Minibinder design against bacterial ATPase P

Target, ATPase P (possibly a single domain): MIRIDIPGYRTLNLQHLVLDYNGTLACDGQLISELIPPLRQLADNLTLHVITADTHGSAAQQLAAVSARLEVLEPNNQDVGKQRFIHQLGHDNCAAIGNGYNDHLMLRDAALGLAVIGPEAAATIALNAADTVCLSCYEALELLLRPTRLIATLRR

Starting binder: MSLEEQIARLLEELAREGGRRKARSFASLAERSGGDPERLRIIISALRAMVEKYRRRRRDGDEDEDDDDFYRRKRRRQ

Co-folded model of the target and the binder:
């Protein structure tokens, strides 16, 4: 668990980190390898959940060095599917990272939603739904590891 | 107008359009970017889109605050 006390905003008691694979952890289907070290550090204190459409194990193979749970979602209504998933985990104990249209409900409902404006751009609806914005997934992971900047952004 | 000045104007405009919290998020992002022109241009592009989104919400008289209570509760949980 990661506890973050944000004065005037809320205390976060994070037990889960939920990330989309494509567009967030991966670029063109390939895991962004520089994310492996911060993911491994976060896995010491959070249960990592990676949402993927790939049932053939490509994401699992590329994430072999990271202790993460893979969640395969049906292709239809992915925005609702992601929302339902974090509610099943206990959305008040989740951080979520995303960038696309299908992430906006998950980002809005999570205790901490982080939107990434990466090389694949980000949907405006996801940027609006998130609590903070980042220019990379690496930065989003670093905010969770060293939350001083996050606290400064969100505090009153 | 410099990139920093464009960001400052867009942040002010976003705040005026009811996006004060979102403007703080983008201000923090701009500070973390360390003056990198490529990053600042990305931030400007995103800010312009956000200003337009907030203007549209106000112009339409949008009662799509169906989750505004949820967002306020999210902020008040301690």

All structures and binding effects described here were predicted by computation, and none was measured.

Round 1 made two swaps in the starting binder, I42A and K74D. I42, in helix 3, grazed target I117 and L135. K74, in helix 4, formed a salt bridge with target D131 and hydrogen bonds to target R10 and the backbone of L107, R108 and A110. In a word, the prediction for the pair was worse, and the starting design remained the parent. The binder shifted, A42 only brushed L135, and D74 held no lasting contact. A carboxylate probably suited neither D131 nor the backbone carbonyls, though I42A may have contributed.

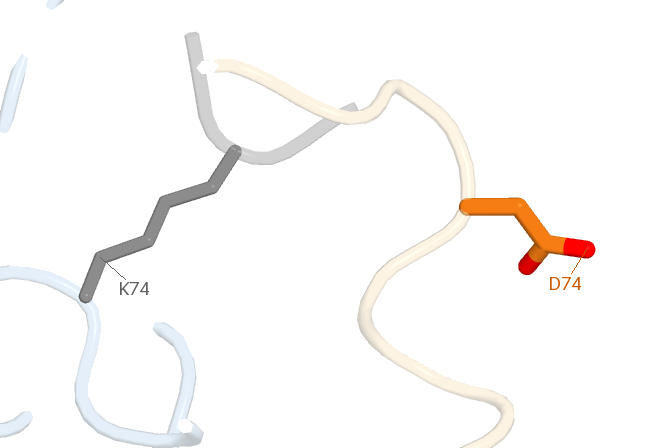
K74D with the old binder overlaid on the new pose, the old side chain gray and the new one orange; target residues, blue in these close-ups, are too distant to appear. These views use one predicted model apiece and draw its polar contacts as dashes; the description keeps to bonds found in a majority of the models.

Round 2 tried R24Q and L29W, both in helix 2. R24 hydrogen-bonded to the backbone of target T153, and L29 lay against target V133, C134 and L135. With the parent as the baseline, the pair sharply lowered predicted affinity and was dropped. The variant could not be placed reliably on the target. Tryptophan may have been too bulky for the leucine's site, but the swaps were not tested separately.

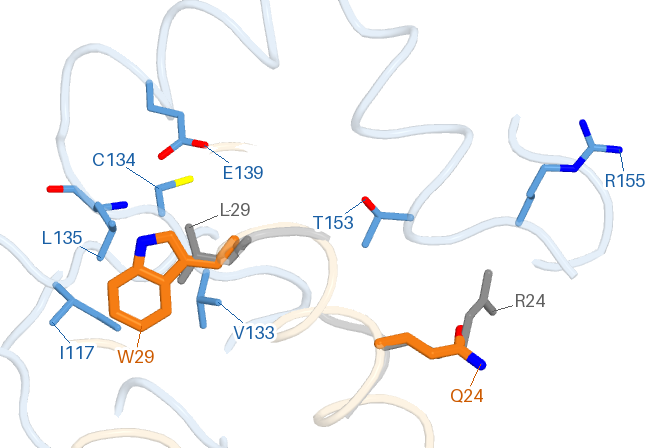
L29W and R24Q overlaid on the earlier pose, with target V133, C134, L135 and T153.

Round 3 tested S28L in helix 2, where the serine hydrogen-bonded to target T153. With this swap applied, predicted binding was reduced, so the parent stayed. L28 rested against T153 but, lacking a hydroxyl, could not keep the bond. In this background the nonpolar contact apparently did not make up the difference.

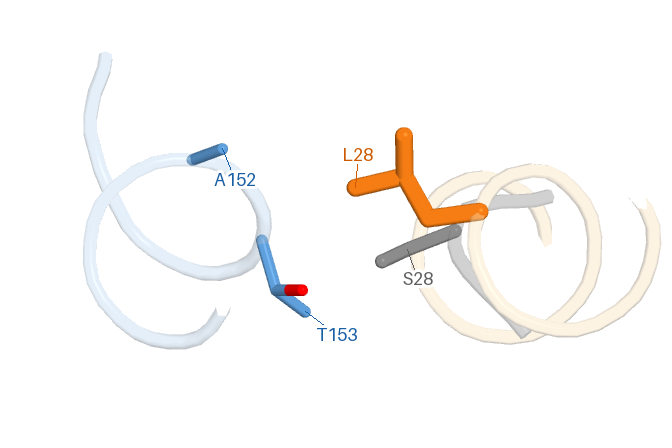
S28L beside target A152 and T153.

Round 4 introduced F70K in helix 4, where the phenylalanine only skimmed target R108. Of the two designs, the variant was predicted to be the far better binder, and it became the parent. K70 itself just brushed target N128, which hardly explained the gain. Elsewhere, binder R21 and R24 gained hydrogen bonds to the backbone of target R155 and A152, respectively, and binder Y71 settled against target L154. The swap may have helped the binder seat against the target's C-terminal end.

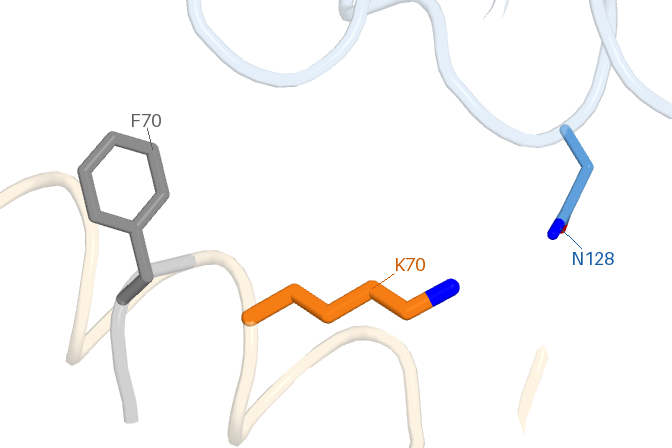
F70K near target N128, with the old binder overlaid on the new pose.

Round 5 made the neighboring swap Y71A. The tyrosine lay against target Y9, L154 and R156 and hydrogen-bonded to the backbone of the latter two. Should this swap be made, the prediction ran, recognition of the target would deteriorate greatly, and it was not kept. A71 reached only Y9. Binder R21 lost its bonds to target T153 and R155 and sat near the like-charged R156, while binder R32 lost contact with target E139. The tyrosine seemed to hold the target's tail where R21 could engage it.

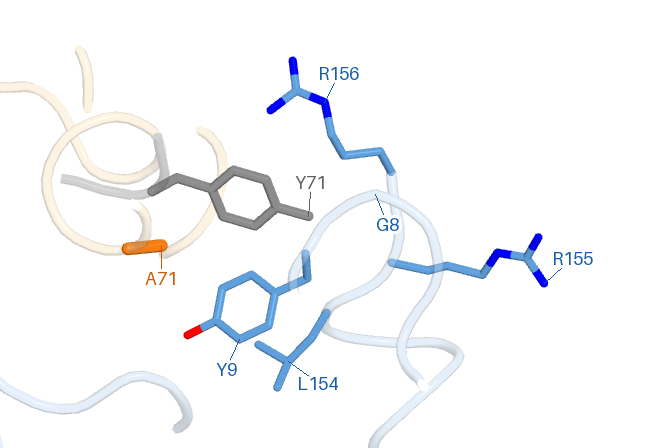
Y71A with target Y9, L154, R155 and R156.

Round 6 combined M50F and K70G. M50, in helix 3, nestled against target L127 and N128, and K70 lightly touched N128. The predicted result, summed up briefly, was much worse, and the parent stood. No dependable binding arrangement emerged. A rigid ring might not fit where flexible methionine did, and glycine might have loosened helix 4.

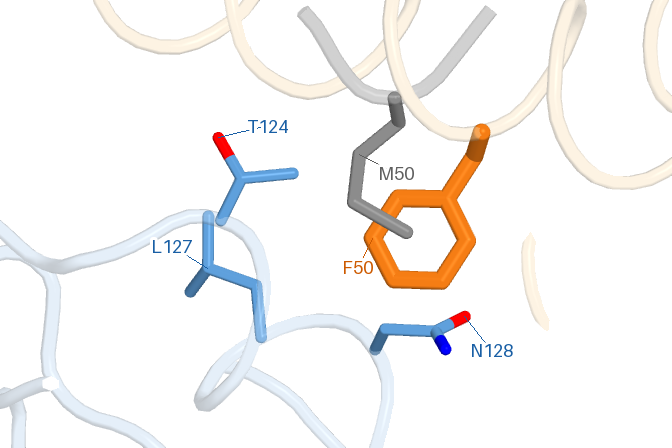
M50F with target T124, L127 and N128.

Round 7 paired M50F, at the same L127 and N128 site, with R73N in helix 4, where the arginine had no persistent target contact. Relative to the parent, these swaps greatly lowered predicted affinity and were discarded. Again the binding mode was unresolved. As the swap shared by both rounds, M50F was the likelier cause, although it was never tried alone.

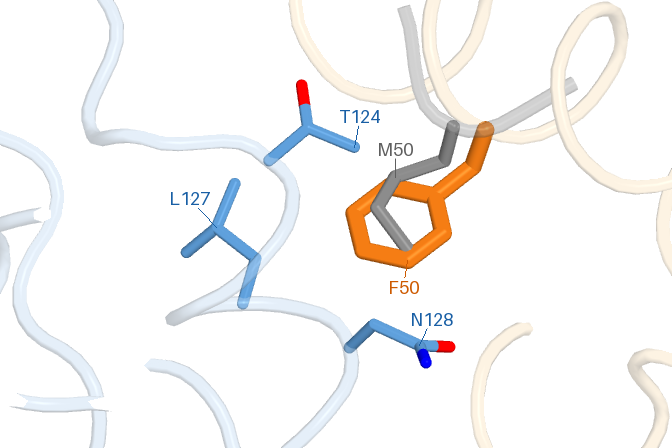
M50F in the variant also carrying R73N, with target T124, L127 and N128.

Round 8 tried K22R and R75Y. K22, in helix 2, leaned on target N128 and hydrogen-bonded to the backbone of L127, N128 and A130. R75, in helix 4, lay against target Y9 and near the like-charged R156. With both applied, modelled binding was greatly reduced, and neither was kept. R22 missed the L127 bond, Y75 found no steady partner, and binder R21 lost its bonds to target T153, L154 and R155. New contacts from helix 3, including a salt bridge from R39 to target E139, did not compensate. Lysine's compact tip may have fitted the clustered carbonyls better, but either swap could have been responsible.

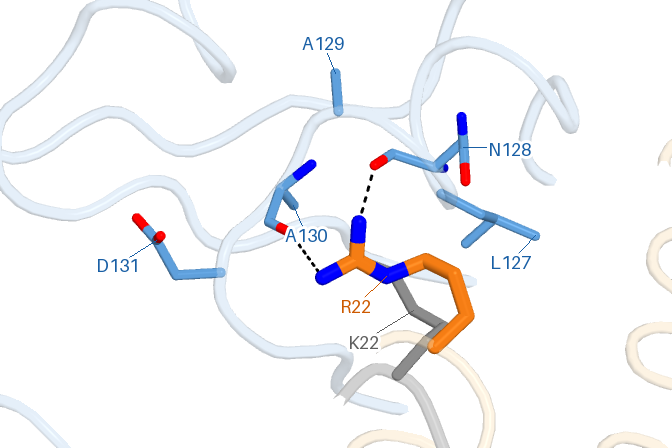
K22R with target L127, N128, A130 and D131.

Round 9 combined S25N and S28L in helix 2. S25 hydrogen-bonded to the backbone of target D131, and S28 to target T153. Between parent and variant, the better predicted binder was the variant, which became the new parent. N25 fitted against target T132, V133 and T153 and bonded to the V133 backbone, while L28 covered A152 and T153. Binder K22 gained contact with V133 and R39 a salt bridge to E139, although R24, L29 and R32 each lost a contact. Since S28L alone had fared worse in round 3, the longer asparagine's bond to the target strand plausibly helped. However, S25N was not isolated, and the parent had since acquired F70K.

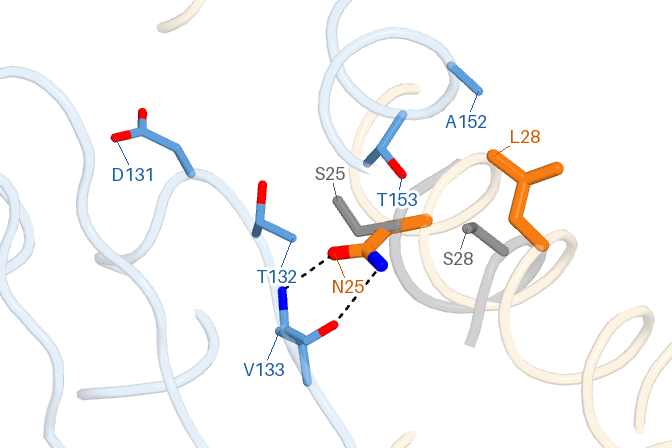
S25N and S28L with target D131, T132, V133, A152 and T153.

Round 10 tested K74G. The lysine lay against target Y9, paired with D131, and hydrogen-bonded to R10 and the backbone of R108 and A110. Were this swap made, recognition was expected to deteriorate severely, so K74 stayed. G74 made no stable contact and the binder moved. Binder R21 picked up target Y9 but lost its bonds to T153 and R155, and Y71 lost its bond to L154. Together with round 1, this suggested that a long, positive side chain here anchored helix 4.

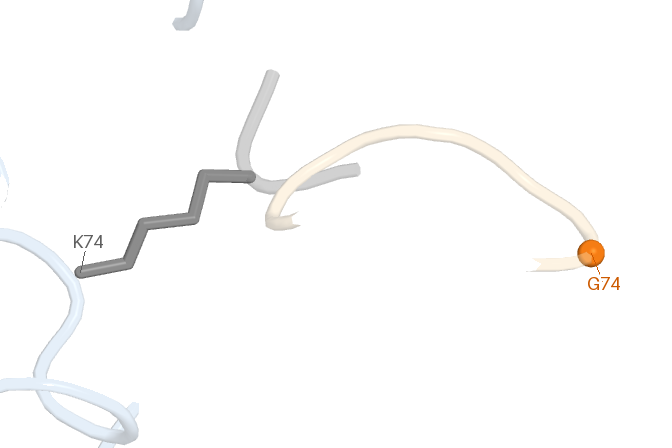
K74G with the old binder overlaid on the new pose and no target residue near enough to draw.

Round 11 made R21E and L28Y in helix 2. R21 hydrogen-bonded to the backbone of target T153, L154 and R155, and L28 sat against A152 and T153. The forecast, in short, was far worse, and the parent was unchanged. E21 and binder D68 formed salt bridges with target R156, but glutamate could not donate arginine's hydrogen bonds. Y28 merely grazed target R149, and binder Y71 slid from L154 toward R156. Charge pairing seemed a poor substitute for gripping the backbone, though the bulky tyrosine may also have hurt.

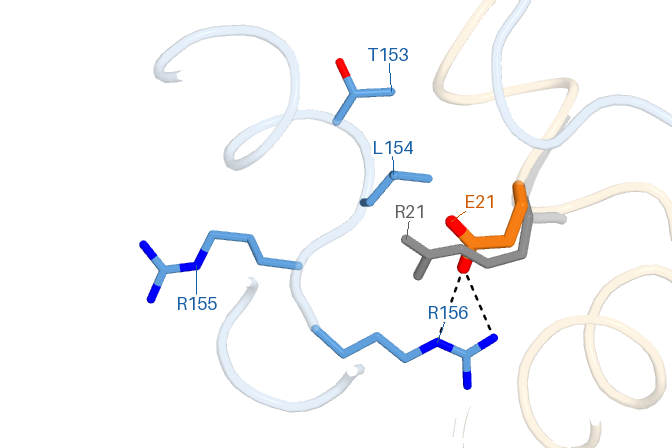
R21E with target T153, L154, R155 and R156.

Round 12 tested R32F in helix 2, where the arginine lay against target R149 despite their like charges. Against the parent's baseline, the swap lowered predicted affinity and was left out. F32 kept the contact and removed the apparent repulsion, so the contacts did not explain the loss.

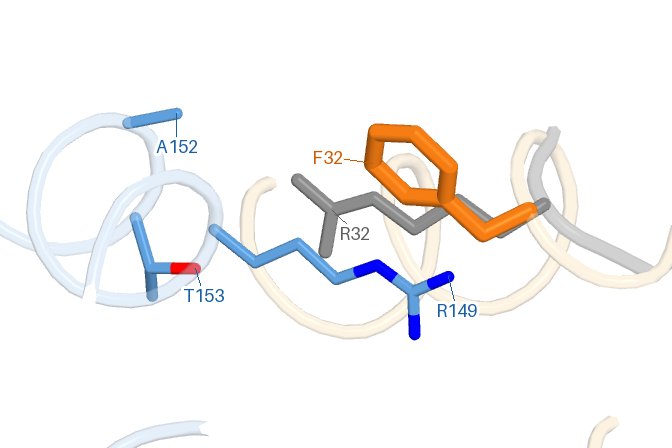
R32F with target R149, A152 and T153.

Round 13 paired R24K and K53E. R24 hydrogen-bonded to the backbone of target A152, and K53, in helix 3, rested on target T124 and N128. With these applied, binding was presumably maintained, being computed as about the same, and the parent was retained. K24 bonded to the backbone of both A152 and R155, while E53 kept only T124. Both swaps may have been tolerated, or a gain may have offset a loss.

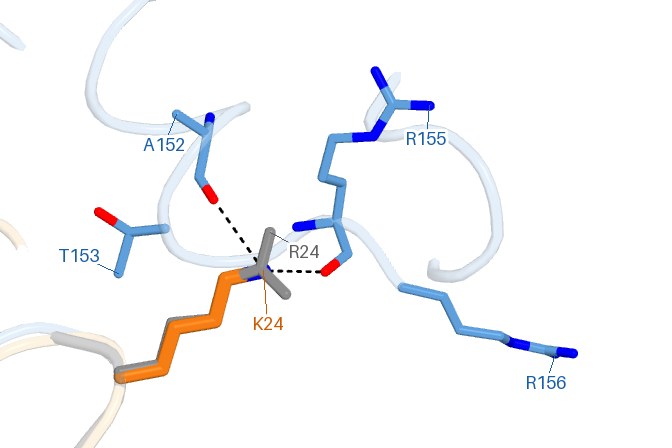
R24K with target A152, T153, R155 and R156.

Round 14 applied Y71A to the current parent, whose tyrosine touched target Y9 and L154 and bonded to the backbone of L154 and R156. Of the two, the parent was the better predicted binder and was kept, by a smaller margin than in round 5. A71 again touched only Y9, and binder R21 again lost its bonds to T153 and R155, supporting the idea that the two binder residues worked together.

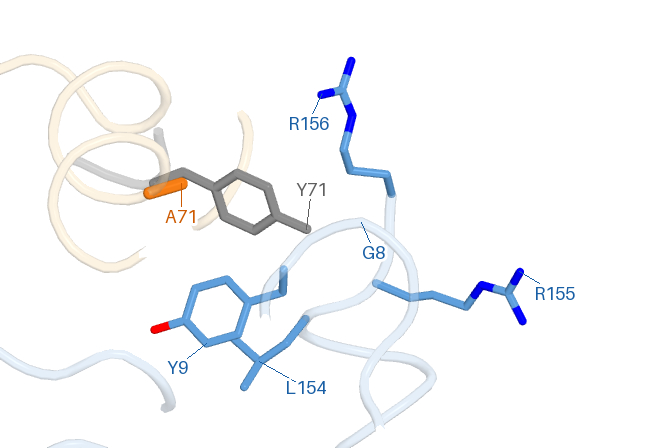
Y71A in the parent carrying N25 and L28, with target Y9, L154, R155 and R156.

Round 15 combined F26H in helix 2 with I42V in helix 3. F26 sat against target V133, and I42 against target I117. If these swaps were made, predicted recognition would deteriorate sharply, and they were not adopted. The variant had no trustworthy placement on the target. A more polar ring and a shorter side chain may each have weakened the hydrophobic contact, but their effects could not be separated.

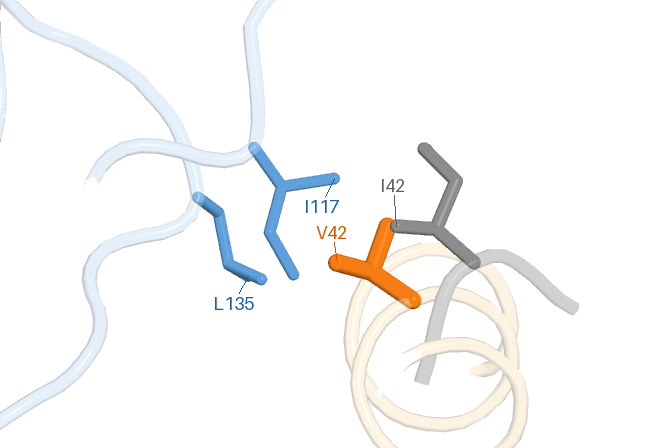
I42V with target I117 and L135.

Round 16 tested A46T in helix 3, where the alanine made glancing contact with target I117 and L127. In a word, the prediction was neutral, and the parent stayed. T46 pressed against I117, and binder M50 gained contact with target T124. The site apparently had room for a slightly larger residue without rewarding it.

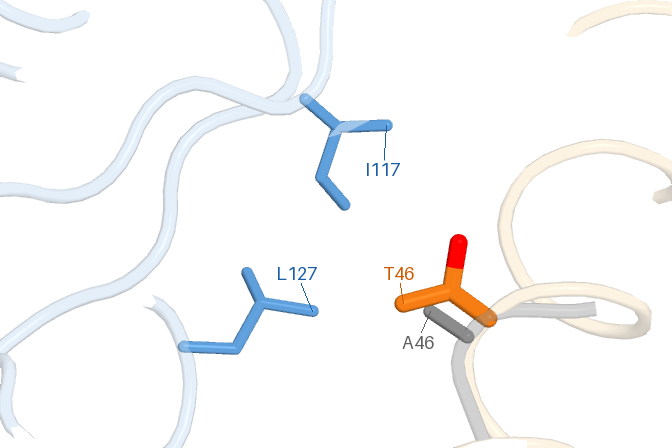
A46T with target I117 and L127.

The best design overall came from round 9 and carried S25N, S28L and F70K. It was predicted to bind far better than the start, with a confidently modelled interface.

Final binder: MSLEEQIARLLEELAREGGRRKARNFALLAERSGGDPERLRIIISALRAMVEKYRRRRRDGDEDEDDDDKYRRKRRRQ

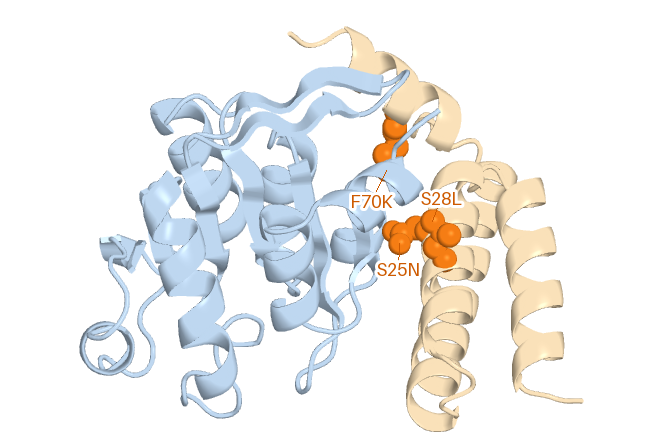
The final complex, with the target pale blue, the binder pale orange and the side chains changed from the start as orange spheres.

The predictions favored a binder that offered hydrogen-bond donors to the target's exposed backbone. The clearest requirements were lysine at binder position 74, reaching target D131 and the backbone of R108 and A110, and tyrosine at 71, beside target Y9 and L154. Evidence from paired swaps also favored R21 along target T153 to R155, and K22 at target L127 to A130. Lysine was strongly preferred to phenylalanine at 70, and it bonded to the target's N128 backbone in the final model. N25 and L28 were favored together, and arginine beat phenylalanine at 32.

Between these polar contacts, the models favored keeping binder F26, L29, I42 and M50 as nonpolar cover for target V133, L135, I117 and L127, though none was swapped alone. A46T and the R24K and K53E pair were tolerated. The predictions argued against stripping the side chain from 71 or 74 and, less certainly, against acidic residues at 21 or 74, large rings at 28, 29 or 50, and leucine at 28 without N25.